Q: What is the target, and which part of it are we looking at?

A: It is a bacterial single-stranded DNA-binding protein, which coats and protects exposed DNA strands. The site consists mostly of beta strands, along with neighbouring loops.

Q: Here is the target sequence: MAFGLNRCELIGRLGADVTVNHLASGGRVANLSVATDESYLRNGERVDRTEWHRLVTFQDGLIDMLEKNARKGRLVYVEGKLQTRRWKKDGEDSDRFSTEILIVPGCRVQFLERPNGNGGGHAAPPAQEAAAPQGGAPESMQDFDDDIPF

The binder starts as this 126-residue nanobody: QVQLVESGGGLVQPGGSLRLSCAASGFTFDNYFMNWVRQPPGKGLEWVSGILDGDVYTTYADSVEGRFTIIRDNDKKMVYLQMTSLKTEDTAVYYCAKDNYPIGDPSSGTSTLTSEGQGTQVTVSS

A model of the two together, with the target as the first chain:
């Protein structure tokens, strides 16, 4: 029973509503695209950087929850395992590789904000601000958590 | 190039037990759901059970849940079906099948099953 540790977790925003496909066996597969904002400063200037992650699950109960809750722009916490799959596209001689986060039993998926509402005395960030970069780092980035102008 | 070879069938009495085996080759075994399907005499194929890598996901048709156990061994590239409490209605040719859903490429759409073997006959008779 000994094997290595393969575990990842992330917090990010959904890039689209969940996609659910039906397997020929009657089961389902759900796919999520999650963005993490990894922007940083270089010589005092903001450099925008977004990393995109593919998440996959086959668990019916989780898929039911995702169909109800996984909407574009929502903030989500996810645990899973990394999996890089080799596959060959029809008509090609070379292999392709795809890395995804597979959400397996025992992994949590938790939405961190109420949809379109206040969360327990805190104002939730607008979903549009997280989901749609608008060509740069405009003044809206100066509304940080720890300094709200009056 | 996909090869699936079933074995382990036979004649058993109602209430008996049997274990089917499927040896797989010609594809990256770990990347695909593996399934058992069966064809009862004079009927079409019906799905029995499915499993993804390890013991992460198993699913069963209602008619066999609690009596059949699907098992997967990725090191040996084997799938097993442990059958217990067998009924005459379980009489069928059993086939091992690969689900063609490519986990790494969800945009390729519709999933189908590939059943390449000759199957193994299970006969439950009193």
């Amino acid at each position: 029973m000994a094997f290595g540790l393969n575990r990842c977790e992330l917090i990010g925003r959904l890039g689209a509503d969940v996609t659910v496909n039906h397997l020929a066996s009657g089961g389902r597969v759900a796919n999520l695209s999650v963005a993490t904002d990894e922007s940083y400063l270089r010589n005092g200037e903001r450099v925008d950087r977004t990393e995109w992650h593919r998440l996959v699950t086959f668990q019916d109960g989780l898929i039911d929850m995702l169909e109800k809750n996984a909407r574009k722009g929502r903030l989500v916490y996810v645990e899973g395992k990394l999996q890089t799959r080799r596959w060959k596209k029809d008509g090609e001689d070379s292999d392709r590789f795809s890395t995804e986060i597979l959400i397996v039993p025992g992994c949590r998926v938790q939405f961190l904000e109420r949809p379109n509402g206040n969360g327990g005395g805190h104002a939730a960030p607008p979903a549009q601000e997280a989901a749609a970069p608008q060509g740069g780092a405009p003044e809206s980035m100066q509304d940080f958590d720890d300094d709200i102008p009056f | 190039q996909v090869q699936l070879v079933e074995s382990g069938g036979g004649l058993v009495q109602p209430g008996g037990s049997l274990r089917l085996s499927c040896a797989a080759s010609g594809f990256t075994f770990d990347n695909y759901f593996m399934n058992w399907v069966r064809q009862p005499p004079g009927k079409g194929l019906e799905w029995v059970s499915g499993i993804l890598d390890g013991d992460v996901y198993t699913t069963y048709a209602d008619s066999v849940e609690g009596r059949f156990t699907i098992i997967r061994d990725n090191d040996k590239k084997m799938v097993y079906l442990q059958m217990t409490s067998l009924k005459t209605e379980d009489t069928a040719v059993y086939y091992c099948a690969k689900d063609n859903y490519p986990i790494g490429d969800p945009s390729s759409g519709t999933s189908t099953l590939t059943s390449e073997g000759q199957g193994t006959q299970v006969t439950v008779s009193s």

How should I read the results?

A: Every structure and outcome here is computed, not measured. Each round is compared with the current lead, initially the starting design. Numbering runs sequentially along each chain, without an antibody scheme.

Q: I'm thinking about Y101T with T112E for the binder. Worth it?

A: Probably not; binding is predicted to fall. Neither the start nor this variant can be placed reliably on the target, so there are no contacts to explain why.

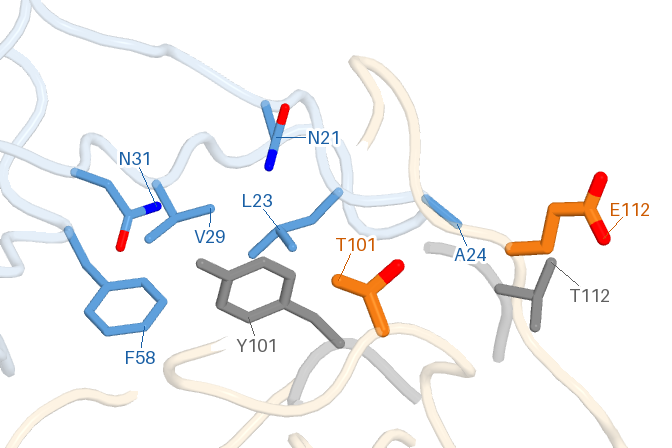
Y101T and T112E are shown with target Asn21, Leu23, Val29 and Asn31, with old side chains gray, new ones orange and target residues blue. Each close-up shows one of several predicted models, with close polar atoms joined by dashes; the text follows the consensus of the predictions, so the two can differ.

Q: Does Y57Q leave affinity intact?

A: No, predicted affinity drops. An aromatic ring gives way to a flexible amide, but the binding geometry is too uncertain to interpret.

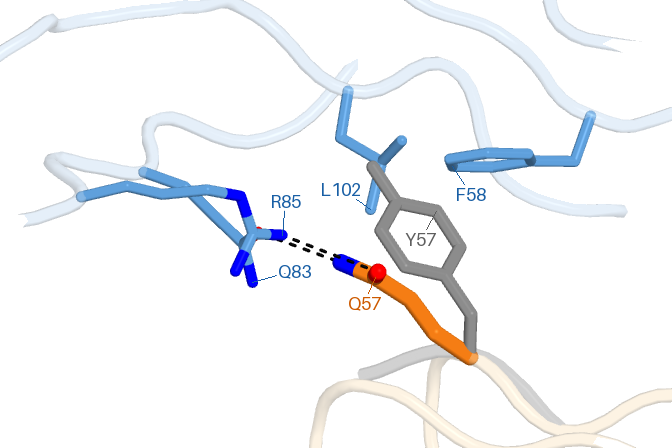
Y57Q is shown with target Phe58, Gln83, Arg85 and Leu102.

Q: Does a variant with Y57L, D99V and T112W retain, exceed or fall short of the current lead's binding?

A: It is predicted to fall short. All three substitutions add hydrophobic character, yet no dependable placement emerges. The start remains the current lead.

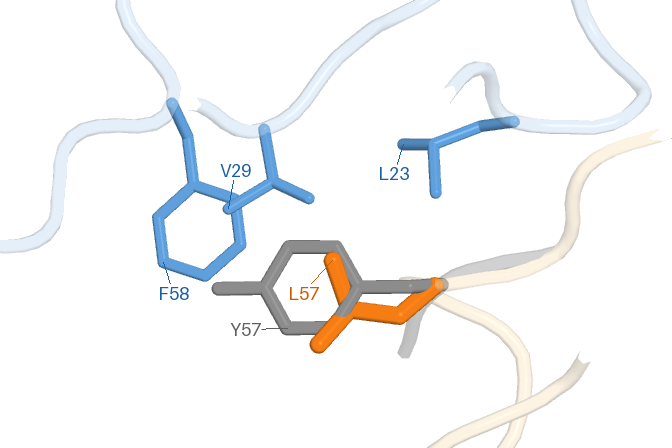
Y57L is shown with target Leu23, Val29 and Phe58.

Q: Would you rate F33I, V56I and P106T together as positive, negative or null for affinity?

A: Positive, with a large predicted gain, and this becomes the current lead. The binder now has a credible position. Its Ile33 rests against target Leu23, and its Ile56 against target Phe58 and Leu102, matching hydrophobic side chains to a hydrophobic surface. Its Thr106 lies against target Asn31 and hydrogen-bonds through its backbone to target Thr19. Removing proline may free that backbone, but no substitution can be credited alone.

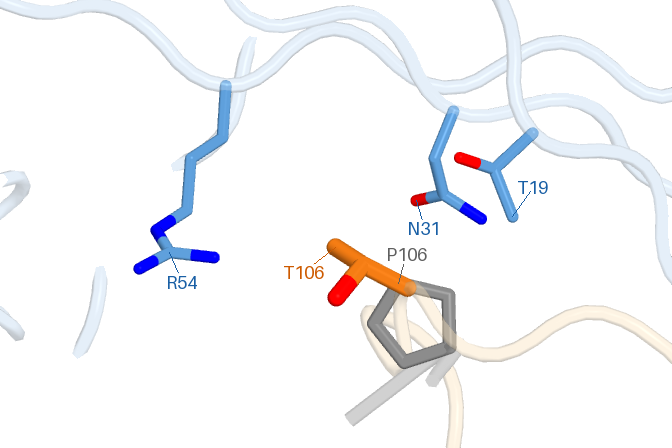
P106T is shown with target Thr19, Asn31 and Arg54.

Q: Is Y57F with Y101H worth making?

A: Probably not; predicted binding falls sharply. In the current lead, Tyr57 contacts target Leu23, Gly27 and Phe58 and hydrogen-bonds to Ser25. Binder Tyr101 contacts target Asn21, Leu23 and Val29 and hydrogen-bonds to Asn31. The variant has no reliable placement, suggesting that at least one tyrosine matters for its combination of ring and hydroxyl.

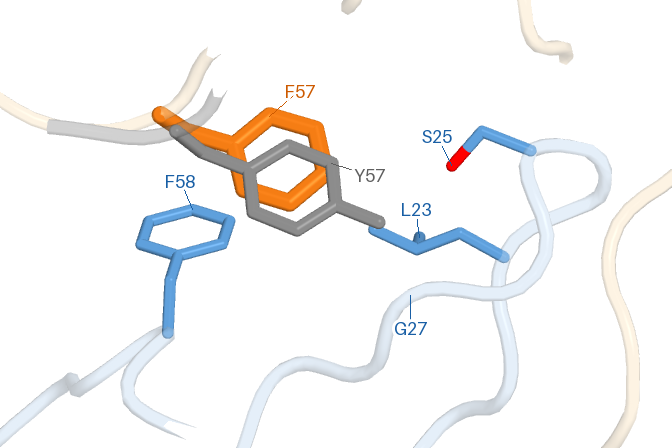
Y57F is shown with target Leu23, Ser25, Gly27 and Phe58.

Q: Does affinity survive G104N, T110I and S111Q?

A: No, it is predicted to drop steeply, and the binder's position becomes uncertain. Beforehand, binder Gly104 only grazes the target, while Thr110 rests on target His22. Binder Ser111 pairs backbone to backbone with that histidine and hydrogen-bonds to the backbone of target Ala24. Larger side chains may crowd this close fit.

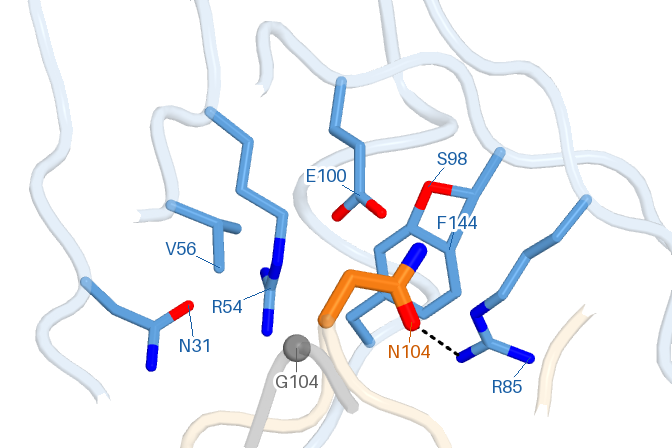
G104N is shown with target Asn31, Arg54, Arg85 and Glu100.

Q: Does P102E match, exceed or fall short of the current lead?

A: It exceeds it in predicted binding and is carried forward. Binder Pro102 has no lasting target contact, and Glu102 merely brushes target Trp87, so contacts explain little. A freer loop or attraction to nearby target Arg85 might contribute.

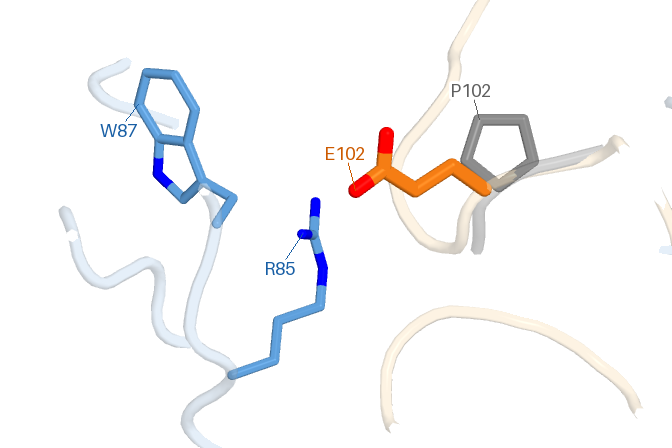
P102E is shown with target Arg85 and Trp87.

Q: Is I56V positive, negative or null for affinity?

A: Null, according to the prediction. The shorter valine still meets target Phe58 but no longer reaches Leu102, so that extra reach appears dispensable. The current lead keeps Ile56.

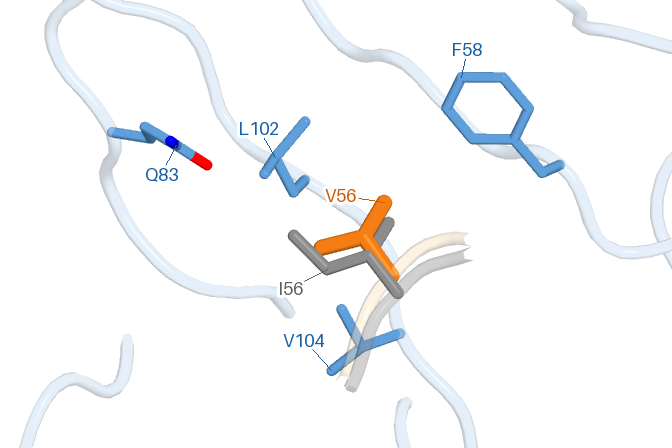
I56V is shown with target Phe58, Gln83, Leu102 and Val104.

Q: What about G54P with T58I? Worth it?

A: Probably, yes. A gain in binding is predicted, and both join the current lead. Neither binder position touches the target consistently before or after, so contacts do not explain it. Proline might stiffen the loop, or isoleucine might support the adjoining strand.

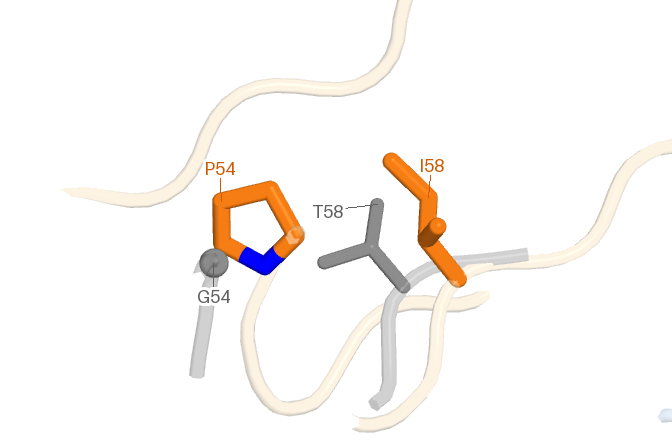
G54P and T58I are shown, with no target residue close enough to draw.

Q: Does D99S preserve affinity?

A: No, modelled affinity drops. Binder Asp99 hydrogen-bonds to the backbone of target Ala24, whereas serine, perhaps too short, makes no stable contact. Other bonds rearrange: binder Tyr57 trades target Gly27 for Gly26, binder Ser111 gains a bond to target His22, and binder Ser107 loses its bond to target Asn21.

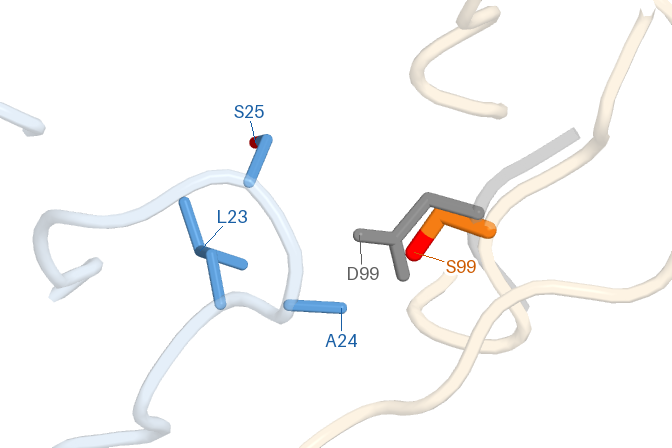
D99S is shown with target Leu23, Ala24 and Ser25.

Q: Where does Y101F with E102Y stand against the current lead?

A: Its predicted binding falls short. Binder Phe101 keeps the tyrosine's packing and adds target Phe58, but lacks the hydrogen bond to target Asn31. Binder Tyr102 loses glutamate's faint contact with target Arg85 and Trp87. Bonds to target Gly27 and Thr19 also disappear. The missing hydroxyl or the missing charge could be responsible.

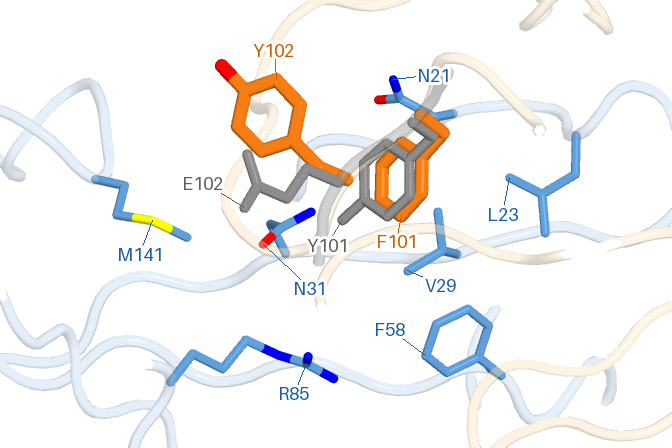
Y101F and E102Y are shown with target Leu23, Asn31, Phe58 and Arg85.

Q: How would you rate N31Y with T106L for affinity?

A: Negative is the expectation. Binder Tyr31, like the asparagine, lies against target Arg85 and bonds to the backbone of Arg86. Binder Leu106 still touches target Asn31 and adds Arg54, but loses the backbone bond to Thr19. Binder Ile103 also stops packing against target Arg85. Either substitution could carry the cost.

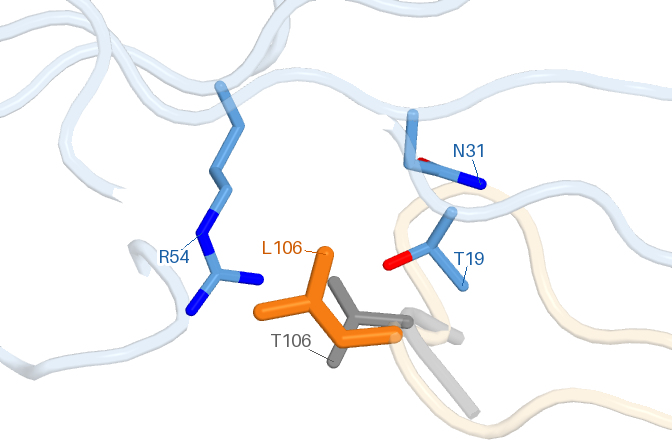
T106L is shown with target Thr19, Asn31 and Arg54.

Q: Would N31W, E102D and S111L be worthwhile?

A: Probably not; a large loss of binding is predicted, with no trustworthy placement left. The changes affect binder Asn31 beside target Arg85 and Arg86, the lightly engaged binder Glu102, and binder Ser111 beside target His22 and Ala24. Leucine cannot reproduce serine's side-chain hydrogen bond, which is one possible cause.

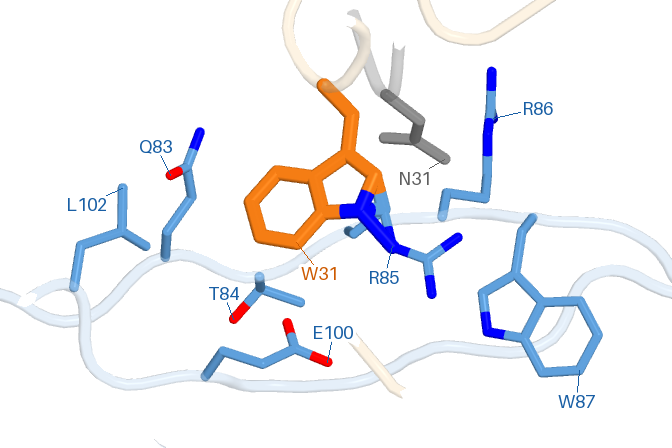
N31W is shown with target Arg85, Arg86 and Trp87.

Q: Do N31K, Y57T and I103D leave affinity intact?

A: No, computed affinity drops greatly, and the binder has no settled position. Threonine probably cannot span target Leu23, Ser25 and Phe58 as binder Tyr57 does. Binder Asn31 and Ile103 both lie against target Arg85, where lysine might be repelled and aspartate offers less packing surface. These effects cannot be separated.

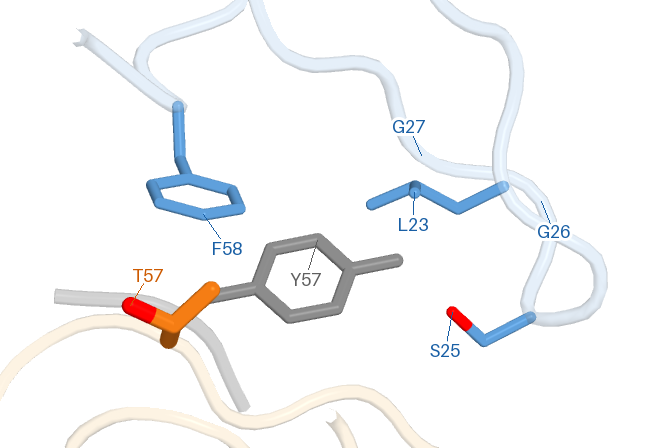
Y57T is shown with target Leu23, Ser25, Gly27 and Phe58.

Q: Does Y57P with T59L retain, exceed or fall short of the current lead's binding?

A: It falls short in the prediction. Binder Pro57 keeps none of the tyrosine's contacts, and Leu59, like threonine, only skims the target near Ser25. The binder shifts, its Asp53 bonding to target Gln83 and its Asp55 forming a salt bridge with target Lys81, apparently without making up the loss.

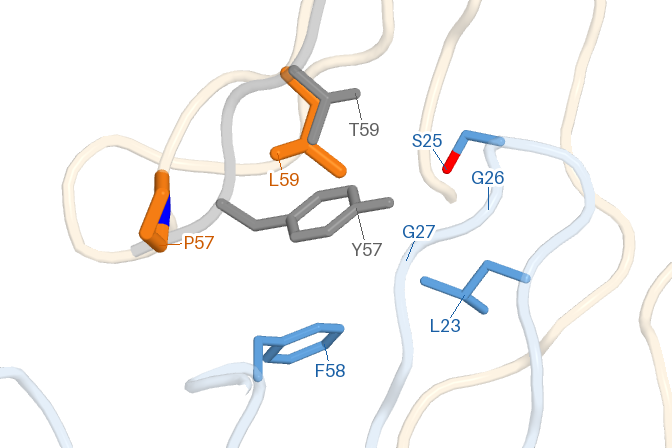
Y57P and T59L are shown with target Leu23, Ser25, Gly27 and Phe58.

Q: Positive, negative or null for G104F?

A: Negative for predicted affinity. Where glycine hardly meets the target, phenylalanine packs against target Arg85, Trp87 and Ser98, and binder Asp53 gains a salt bridge to that arginine. However, binder Ile103 loses its backbone bond to it. Glycine may allow a loop shape worth more than the added contacts.

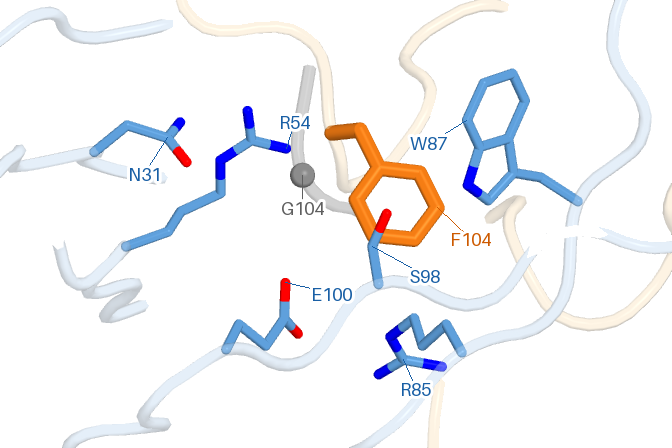
G104F is shown with target Arg85, Trp87, Ser98 and Glu100.

Q: I'm considering S108P. Worth it?

A: Not for binding; no real change is expected, and it is not kept. Binder Ser108 lightly touches target Thr19, Val20 and Asn21, and proline only Asn21. The binder shifts and its Thr106 loses the backbone bond to target Thr19, suggesting that bond is not essential.

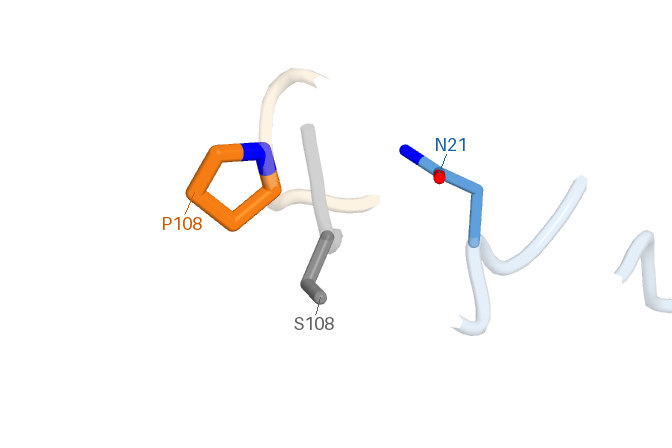
S108P is shown with target Asn21.

Q: Does T110E leave affinity intact?

A: Yes, predicted affinity is intact. Glutamate rests against target His22 as threonine does, so the added charge seems to bring neither benefit nor penalty. The current lead keeps Thr110.

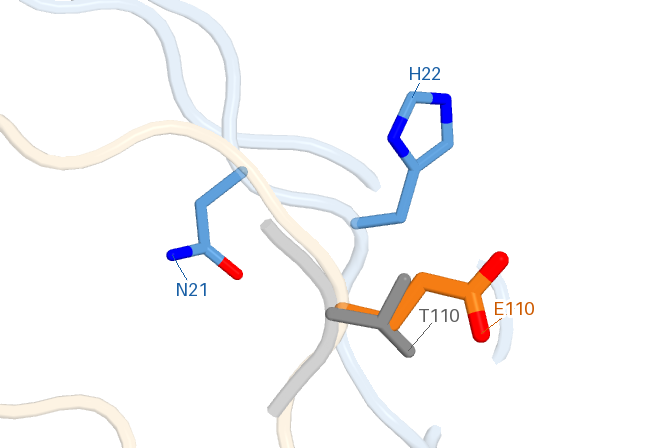
T110E is shown with target Asn21 and His22.

Q: Which design comes out best overall?

A: The one carrying F33I, G54P, V56I, T58I, P102E and P106T. It is predicted to bind far better than the start, with moderate confidence in the modelled interface.

Its sequence is: QVQLVESGGGLVQPGGSLRLSCAASGFTFDNYIMNWVRQPPGKGLEWVSGILDPDIYITYADSVEGRFTIIRDNDKKMVYLQMTSLKTEDTAVYYCAKDNYEIGDTSSGTSTLTSEGQGTQVTVSS

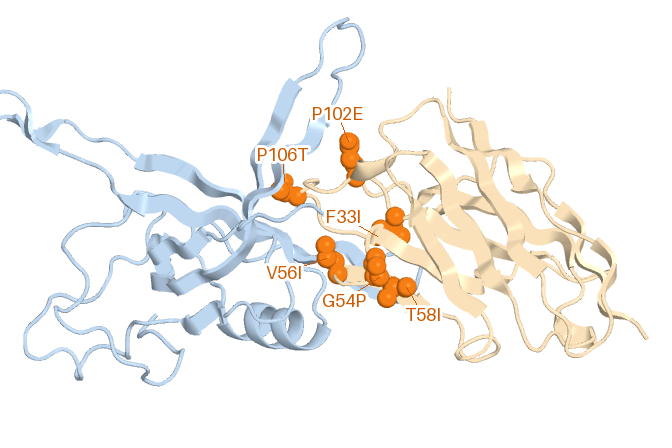
The whole final complex is shown with the target pale blue, the binder pale orange and side chains that differ from the start as orange spheres.

Q: What does this target want from a binder?

A: The predictions favor hydrophobic cover for target Leu23 and Phe58, supplied by binder Ile33, Leu52 and either isoleucine or valine at 56. Binder Tyr57 and Tyr101 extend that cover while hydrogen-bonding to target Ser25 and Asn31 respectively. Every variant replacing either tyrosine fares worse, though most carry other substitutions too.

They also favor a long binder loop that bonds through its backbone, from Ile103 at target Arg85 to Ser107, Gly109 and Ser111 along target Asn21 and His22. Small polar side chains suit the target's exposed backbone: binder Asp99 and Ser111 at target Ala24, and binder Asn31 at target Arg86. Binder Glu102, and Pro54 together with Ile58, are favored despite little or no direct contact.

There is room for proline at binder position 108 and glutamate at 110. The predictions argue against shortening binder Asp99, removing those tyrosines, or adding bulk at Gly104 and possibly Ser111.